Designing a minibinder for a Medicago acyltransferase

The target, an acyl-CoA N-acyltransferase (NAT) superfamily protein from Medicago truncatula: MANIVGSGSPMIVWNEGTKRFETEDKKAYLEYVLRDNGKVLDLVHTFVPPSKRGLGLASHLTLAAFNHATSHSLSVIPTCSYISETFLPKNPSWNSVVYKESGQSHI

The starting binder, 87 residues long: QKRKIRIDAEDDDGLNYFIDKMEKYAKSKSAELREVAKEFLALIEENGPEAEQEALSELMDKMYKVFKKNGVKMSKSFLKLYNAVKQ

Structure prediction before any mutation:
Amino acid sequence: MANIVGSGSPMIVWNEGTKRFETEDKKAYLEYVLRDNGKVLDLVHTFVPPSKRGLGLASHLTLAAFNHATSHSLSVIPTCSYISETFLPKNPSWNSVVYKESGQSHI
Amino acid sequence: QKRKIRIDAEDDDGLNYFIDKMEKYAKSKSAELREVAKEFLALIEENGPEAEQEALSELMDKMYKVFKKNGVKMSKSFLKLYNAVKQ
């Protein structure tokens, strides 16, 4: 008998009120701060509870945030150490969304 | 309304270090180590990365005694958090 198998990927929802990308049960999340008049998404904290570890949730939360940033023409600051030290090195194509320091930006 | 203490080590260990350690102790042959490890994991599960100071202090007192009794070396991160909850 075939059973319903979870997709292996939990649904990640954007919660604007709490400034988080989070699982539906809200127990795992990636917290952000908007900067530069809402044009920059600073990803500051990732939390995955003990019961949900080993499921790739930190990666899924991060992907959701980067996809959100892309869809809304935002840049990302990878302040969270998981993102800067693990996610981006393993997924270097996403570096294109990372906020570039304003070397000589006009406006 | 209660005071909250963030459960992060200042070293490069962070909250994940504590969780990794407690998951290991939750599989210990020592029933006392398993118990306190599961209590710590449950506290994180329920509260996330912050815990009320009184609850965390009470649990860490228990952990300290159990670690000492079982010859567990207490990490720099654990001792920092322990001292923080004691003010």

The site centres on the target's strand residue Phe47, loop residue Arg53, and helical Pro50 and Ser51. From the binder's first helix, Leu15 rests on Phe47, Ile19 meets Pro50 and Arg53, and Asp20 and Glu23 form salt bridges with Arg53. From its second, Leu41 and Ile44 cover Pro50, and Glu45 hydrogen-bonds to Ser51. Its Ile44 and loop residue Pro49 also touch Phe47.

All structures and binding outcomes here are computer predictions, not measurements. Each mutant is built on and compared with the reference, the best design so far, and edits always name binder residues.

Once E23D+P49V is made, the binder is predicted to grip more loosely than the reference. No reliable pose emerges. Aspartate shortens the reach toward the target's Arg53, and valine replaces a rigid ring beside its Phe47, so either could be responsible.

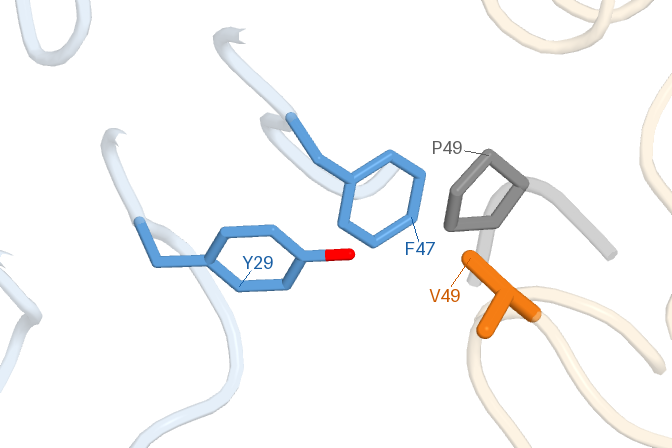
P49V near the target's Tyr29 and Phe47, with the old side chain gray, the new one orange and target residues blue. Only one of the repeated predictions is pictured each time, with dashes for its possible hydrogen bonds; the text follows the consensus of the predictions, so the two can differ.

The D8N+E23M mutant should bind more avidly, and it becomes the reference. The binder's Met23 trades a salt bridge for packing against the target's Arg53, whose long side chain can accept a nonpolar neighbour. Binder Asn8 now grazes the target's His45, and binder Asn16 gains packing and a backbone hydrogen bond with Arg53. The lost bridge appears dispensable.

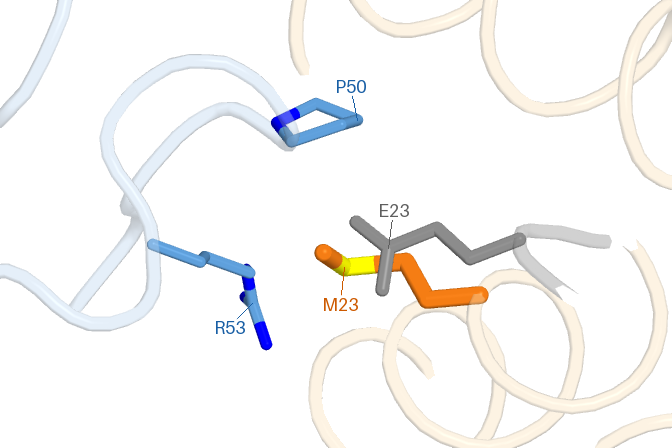
E23M beside the target's Pro50 and Arg53.

Predicted affinity after D12N+D20E is about the same, so the reference stays. Binder position 12 loses its hydrogen bond to the target's Thr46 backbone, while Glu20 keeps the salt bridge with Arg53. Either acid seems able to reach that arginine.

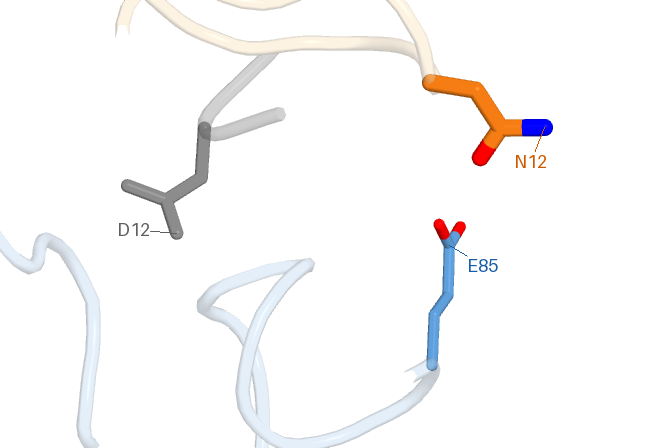
D12N with the target's Glu85, the old binder overlaid on the new pose.

Modelled binding of E45Y+P49S is severely impaired, and the complex cannot be placed with confidence. The binder's Glu45 had hydrogen-bonded to both the side chain and backbone of the target's Ser51, which tyrosine would struggle to copy. Serine also offers Phe47 less nonpolar surface than proline.

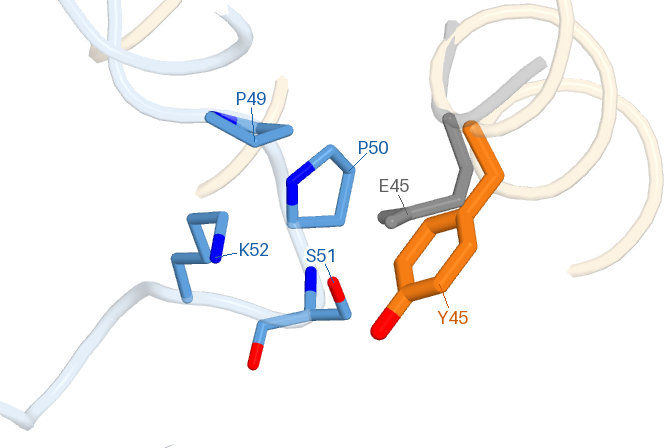
E45Y overlaid on the earlier pose, near the target's Pro49, Pro50, Ser51 and Lys52.

L15F+E45D shows greatly reduced predicted binding, again without a dependable pose. Aspartate keeps the charge but may fall short of the target's Ser51, while phenylalanine may crowd its Phe47.

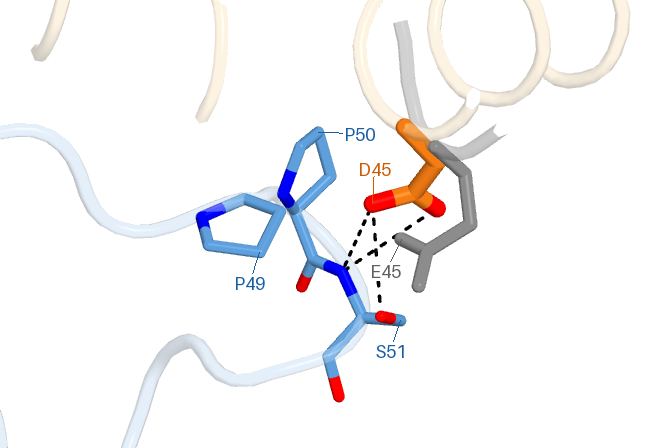
E45D beside the target's Pro49, Pro50 and Ser51.

With L15F+I44F, the binder is expected to hold far more loosely, and its position is uncertain. Both original side chains lie against the target's Phe47, and Ile44 also meets Pro50. Perhaps this patch has no room for the added rings.

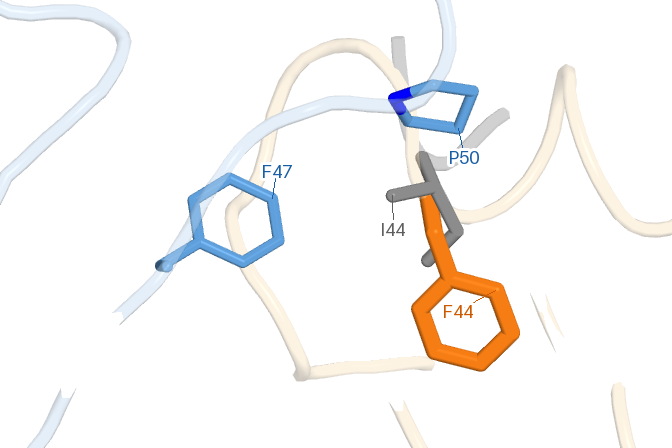
I44F beside the target's Phe47 and Pro50.

The N16I+L41F mutant should bind much less avidly. There is no trustworthy pose to inspect, but isoleucine cannot reproduce the side-chain hydrogen bonding of the binder's Asn16, which lay against the target's Thr46 and Arg53. Phenylalanine also adds bulk where Leu41 met Pro50.

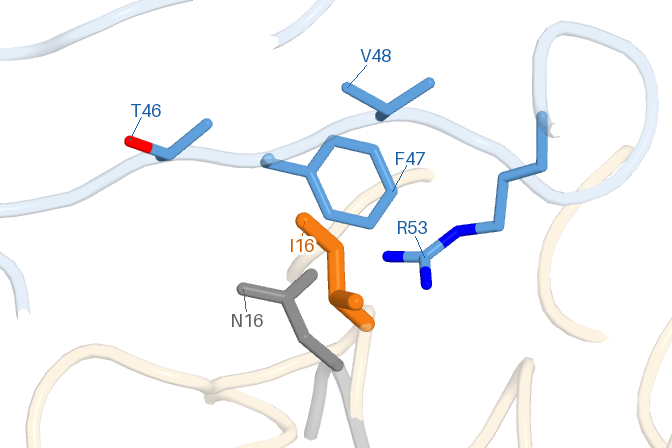
N16I overlaid on the earlier pose, near the target's Thr46, Phe47, Val48 and Arg53.

Computed affinity after D20E+G48H is reduced. The salt bridge to the target's Arg53 survives, and the new loop histidine reaches Tyr29 and Phe47, which glycine scarcely brushed. Binder Asp12 gains a hydrogen bond to the target's His45, but binder Pro49 leaves Phe47 and Glu45 leaves Pro50. Since D20E was tolerated earlier, the histidine is the likelier cause.

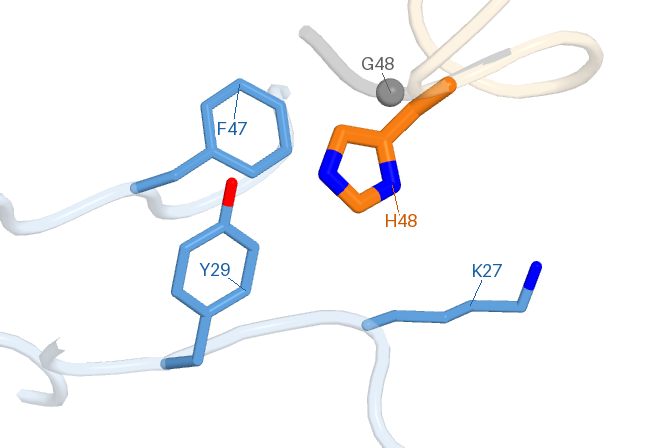
G48H near the target's Lys27, Tyr29 and Phe47.

Binding-wise, D12H+G48T is predicted to be impaired. The binder's His12 gives up the bond to the target's Thr46 and only skims Ser81. Binder Thr48 meets Phe47, but Leu15 and Pro49 lose that ring, and Glu45 no longer packs against Ser51. A side chain at 48 may displace more useful contacts.

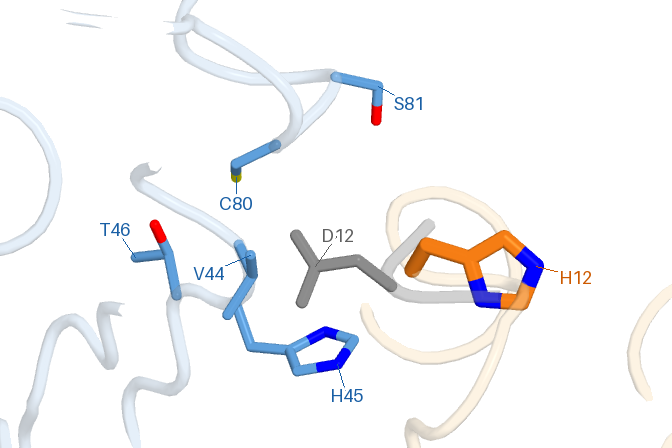
D12H near the target's Val44, His45, Thr46, Cys80 and Ser81.

D13E+A84L shows improved predicted binding and becomes the reference. The binder's Asp13 had bonded to the target's Ser81 but sat near the like-charged Glu85. The longer Glu13 lies against Ser81 and Tyr82, with hydrogen bonds to Ser81 and Thr86. Binder Asp12 also gains a backbone bond with Ser81, and Met23 reaches Pro50. Leu84, in the fourth helix, makes no lasting contact, so glutamate probably explains the gain.

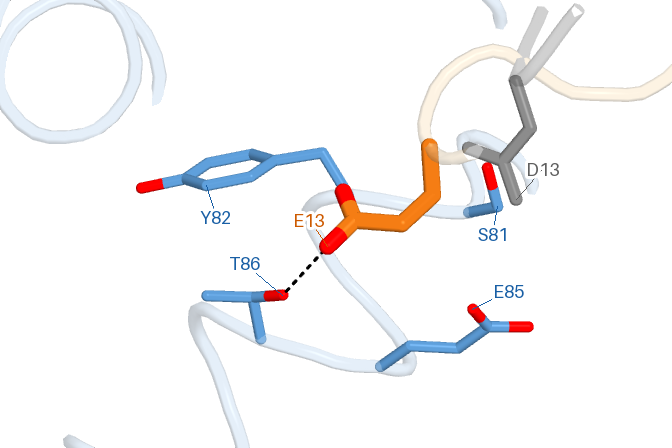
D13E among the target's Ser81, Tyr82, Glu85 and Thr86.

Once R6E+A9D is made, the modelled grip is far looser. The binder's strand residue Arg6 had paired with the target's Glu31 and leaned on His45, which Ala9 just touched. Neither new acid keeps contact, and binder residues 12 and 13 lose their backbone bonds with Ser81. Repulsion from Glu31 is a plausible contributor.

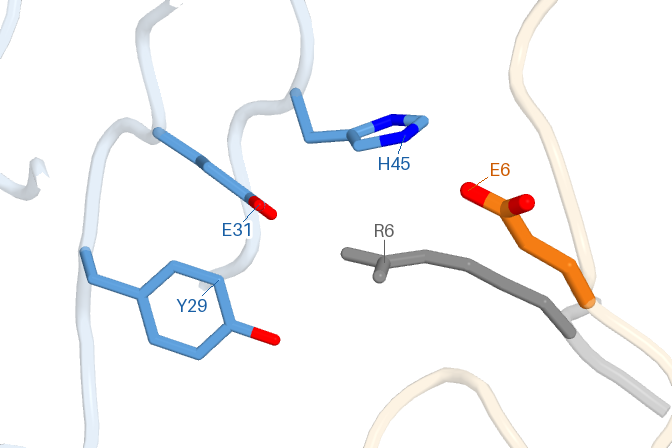
R6E near the target's Tyr29, Glu31 and His45.

The A9Y+N16W mutant should bind far less avidly. The binder's Trp16 spreads across the target's Thr46, Val48, Arg53, Ala58 and Tyr82, while Tyr9 finds no partner. The backbone bonds with Ser81 disappear, and binder Ile19 leaves Arg53. Either large ring may push the binder out of position.

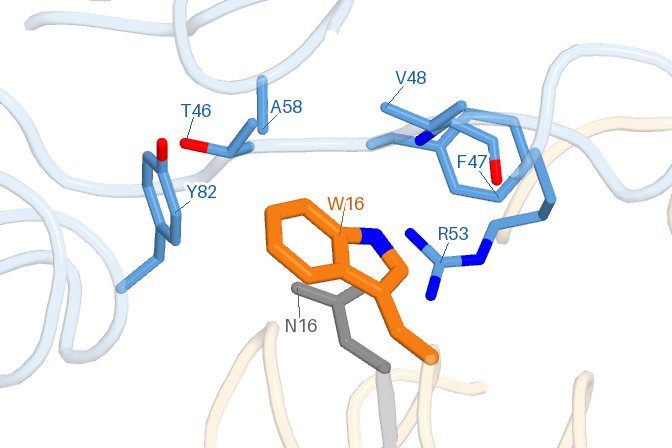
N16W among the target's Thr46, Phe47, Val48, Arg53, Ala58 and Tyr82.

Predicted affinity after N16F+F18L is improved, making this the reference. The binder's Phe16 exchanges hydrogen bonds to Arg53 for packing against the target's Thr46, Phe47, Val48, Arg53, Ala58 and Tyr82. Binder Asp11 gains a bond to Ser81, although Met23 leaves Pro50. Position 18 stays off the interface, suggesting that the benefit comes from phenylalanine fitting this largely nonpolar pocket.

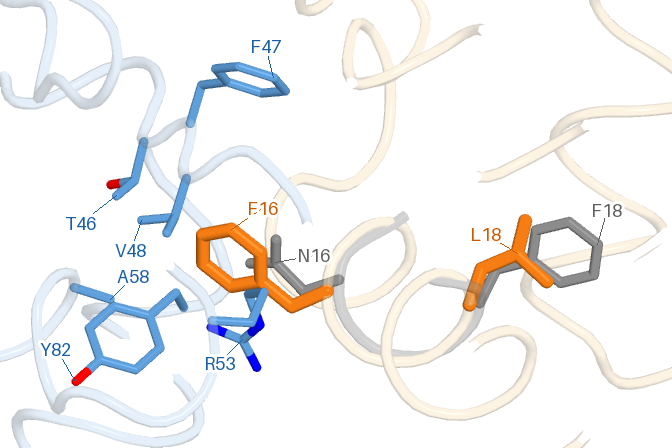
N16F+F18L, with the target's Thr46, Phe47, Val48, Arg53, Ala58 and Tyr82.

Computed binding of E13M+E45R is badly impaired, with no credible pose. The edits remove the carboxylates that face the target's Thr86 and Ser51. Methionine is a poor hydrogen-bond partner and arginine donates where glutamate accepts, so both contacts probably suffer.

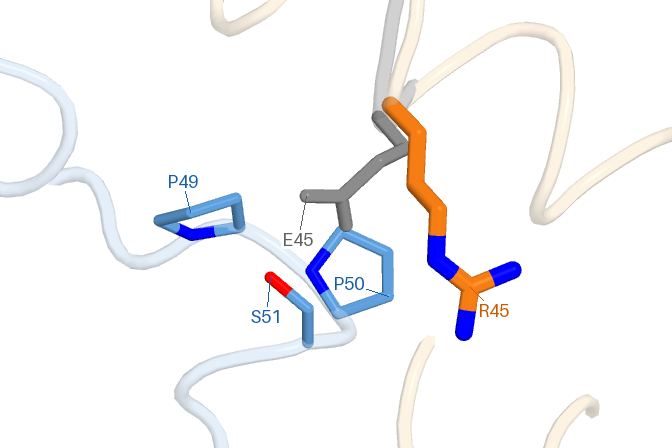
E45R overlaid on the earlier pose, near the target's Pro49, Pro50 and Ser51.

Q1N+P49A shows improved modelled binding and becomes the reference. The binder's first residue stays clear of the target, while Ala49 keeps Phe47 but loses proline's contact with Tyr29. The contacts do not explain this gain.

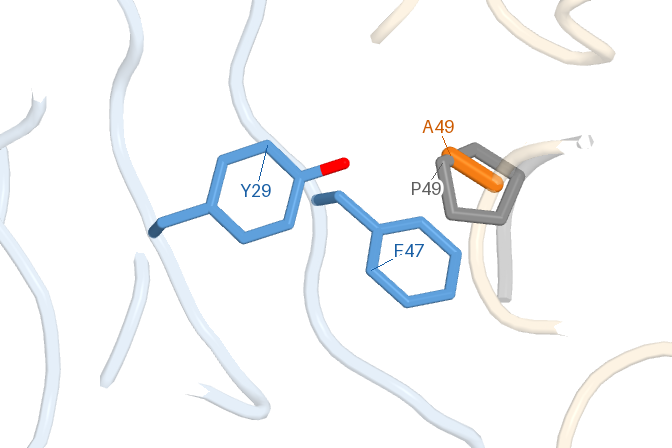
P49A beside the target's Tyr29 and Phe47.

With F16L+G48N, the predicted grip is much looser. The binder's Leu16 retains the target's Val48, Arg53 and Tyr82 but no longer reaches Thr46, Phe47 or Ala58. Binder Asn48 settles on Phe47 and Ile19 regains Arg53, while Asn8 loses its bonds to His45 and Thr46. An underfilled pocket and a disturbed loop may both contribute.

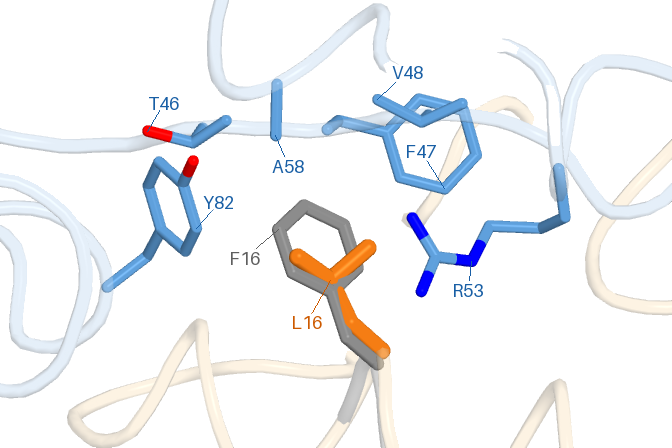
F16L among the target's Thr46, Phe47, Val48, Arg53, Ala58 and Tyr82.

The D12R+L15I mutant should bind far less avidly, and no convincing pose forms. The binder's Asp12 had hydrogen-bonded with the target's His45, Thr46 and Ser81 and nestled against Cys80, a space where a long, positive arginine probably fits poorly. Isoleucine also changes the shape presented to Phe47.

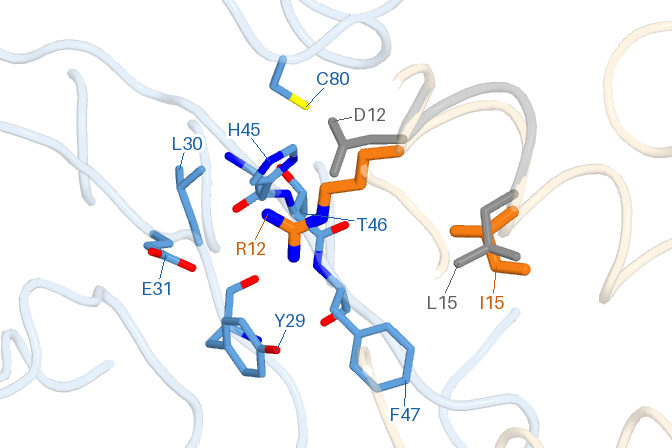
D12R+L15I overlaid on the earlier pose, near the target's Glu31, His45, Thr46, Phe47 and Cys80.

The best design carries Q1N+D8N+D13E+N16F+F18L+E23M+P49A+A84L. It has a confidently modelled interface and is predicted to bind far better than the start.

Its sequence: NKRKIRINAEDDEGLFYLIDKMMKYAKSKSAELREVAKEFLALIEENGAEAEQEALSELMDKMYKVFKKNGVKMSKSFLKLYNLVKQ

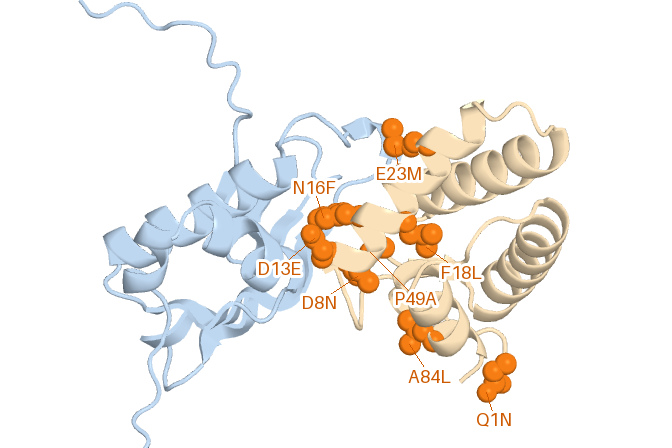
The final complex, with the target pale blue, the binder pale orange and the changed side chains as orange spheres.

The predictions favor a nonpolar centre with polar anchors around it, though paired edits leave individual contributions uncertain. At the centre, they favor phenylalanine at binder position 16, in the target's pocket around Val48, Ala58 and Tyr82. The binder's Leu15, Ile19, Leu41, Ile44 and Ala49 cover the target's Phe47 and Pro50, while Met23 and an acid at 20 meet Arg53.

Around the edge, they favor binder Arg6 opposite the target's Glu31, Asn8 and Asp12 along His45 and Thr46, Asp11 and Glu13 beside Ser81, and Glu45 at Ser51. They argue against replacing the binder's Glu45 or Gly48, reversing charge at 6 or 12, adding aromatic bulk at 15, 41 or 44, and putting tryptophan, leucine or isoleucine at 16.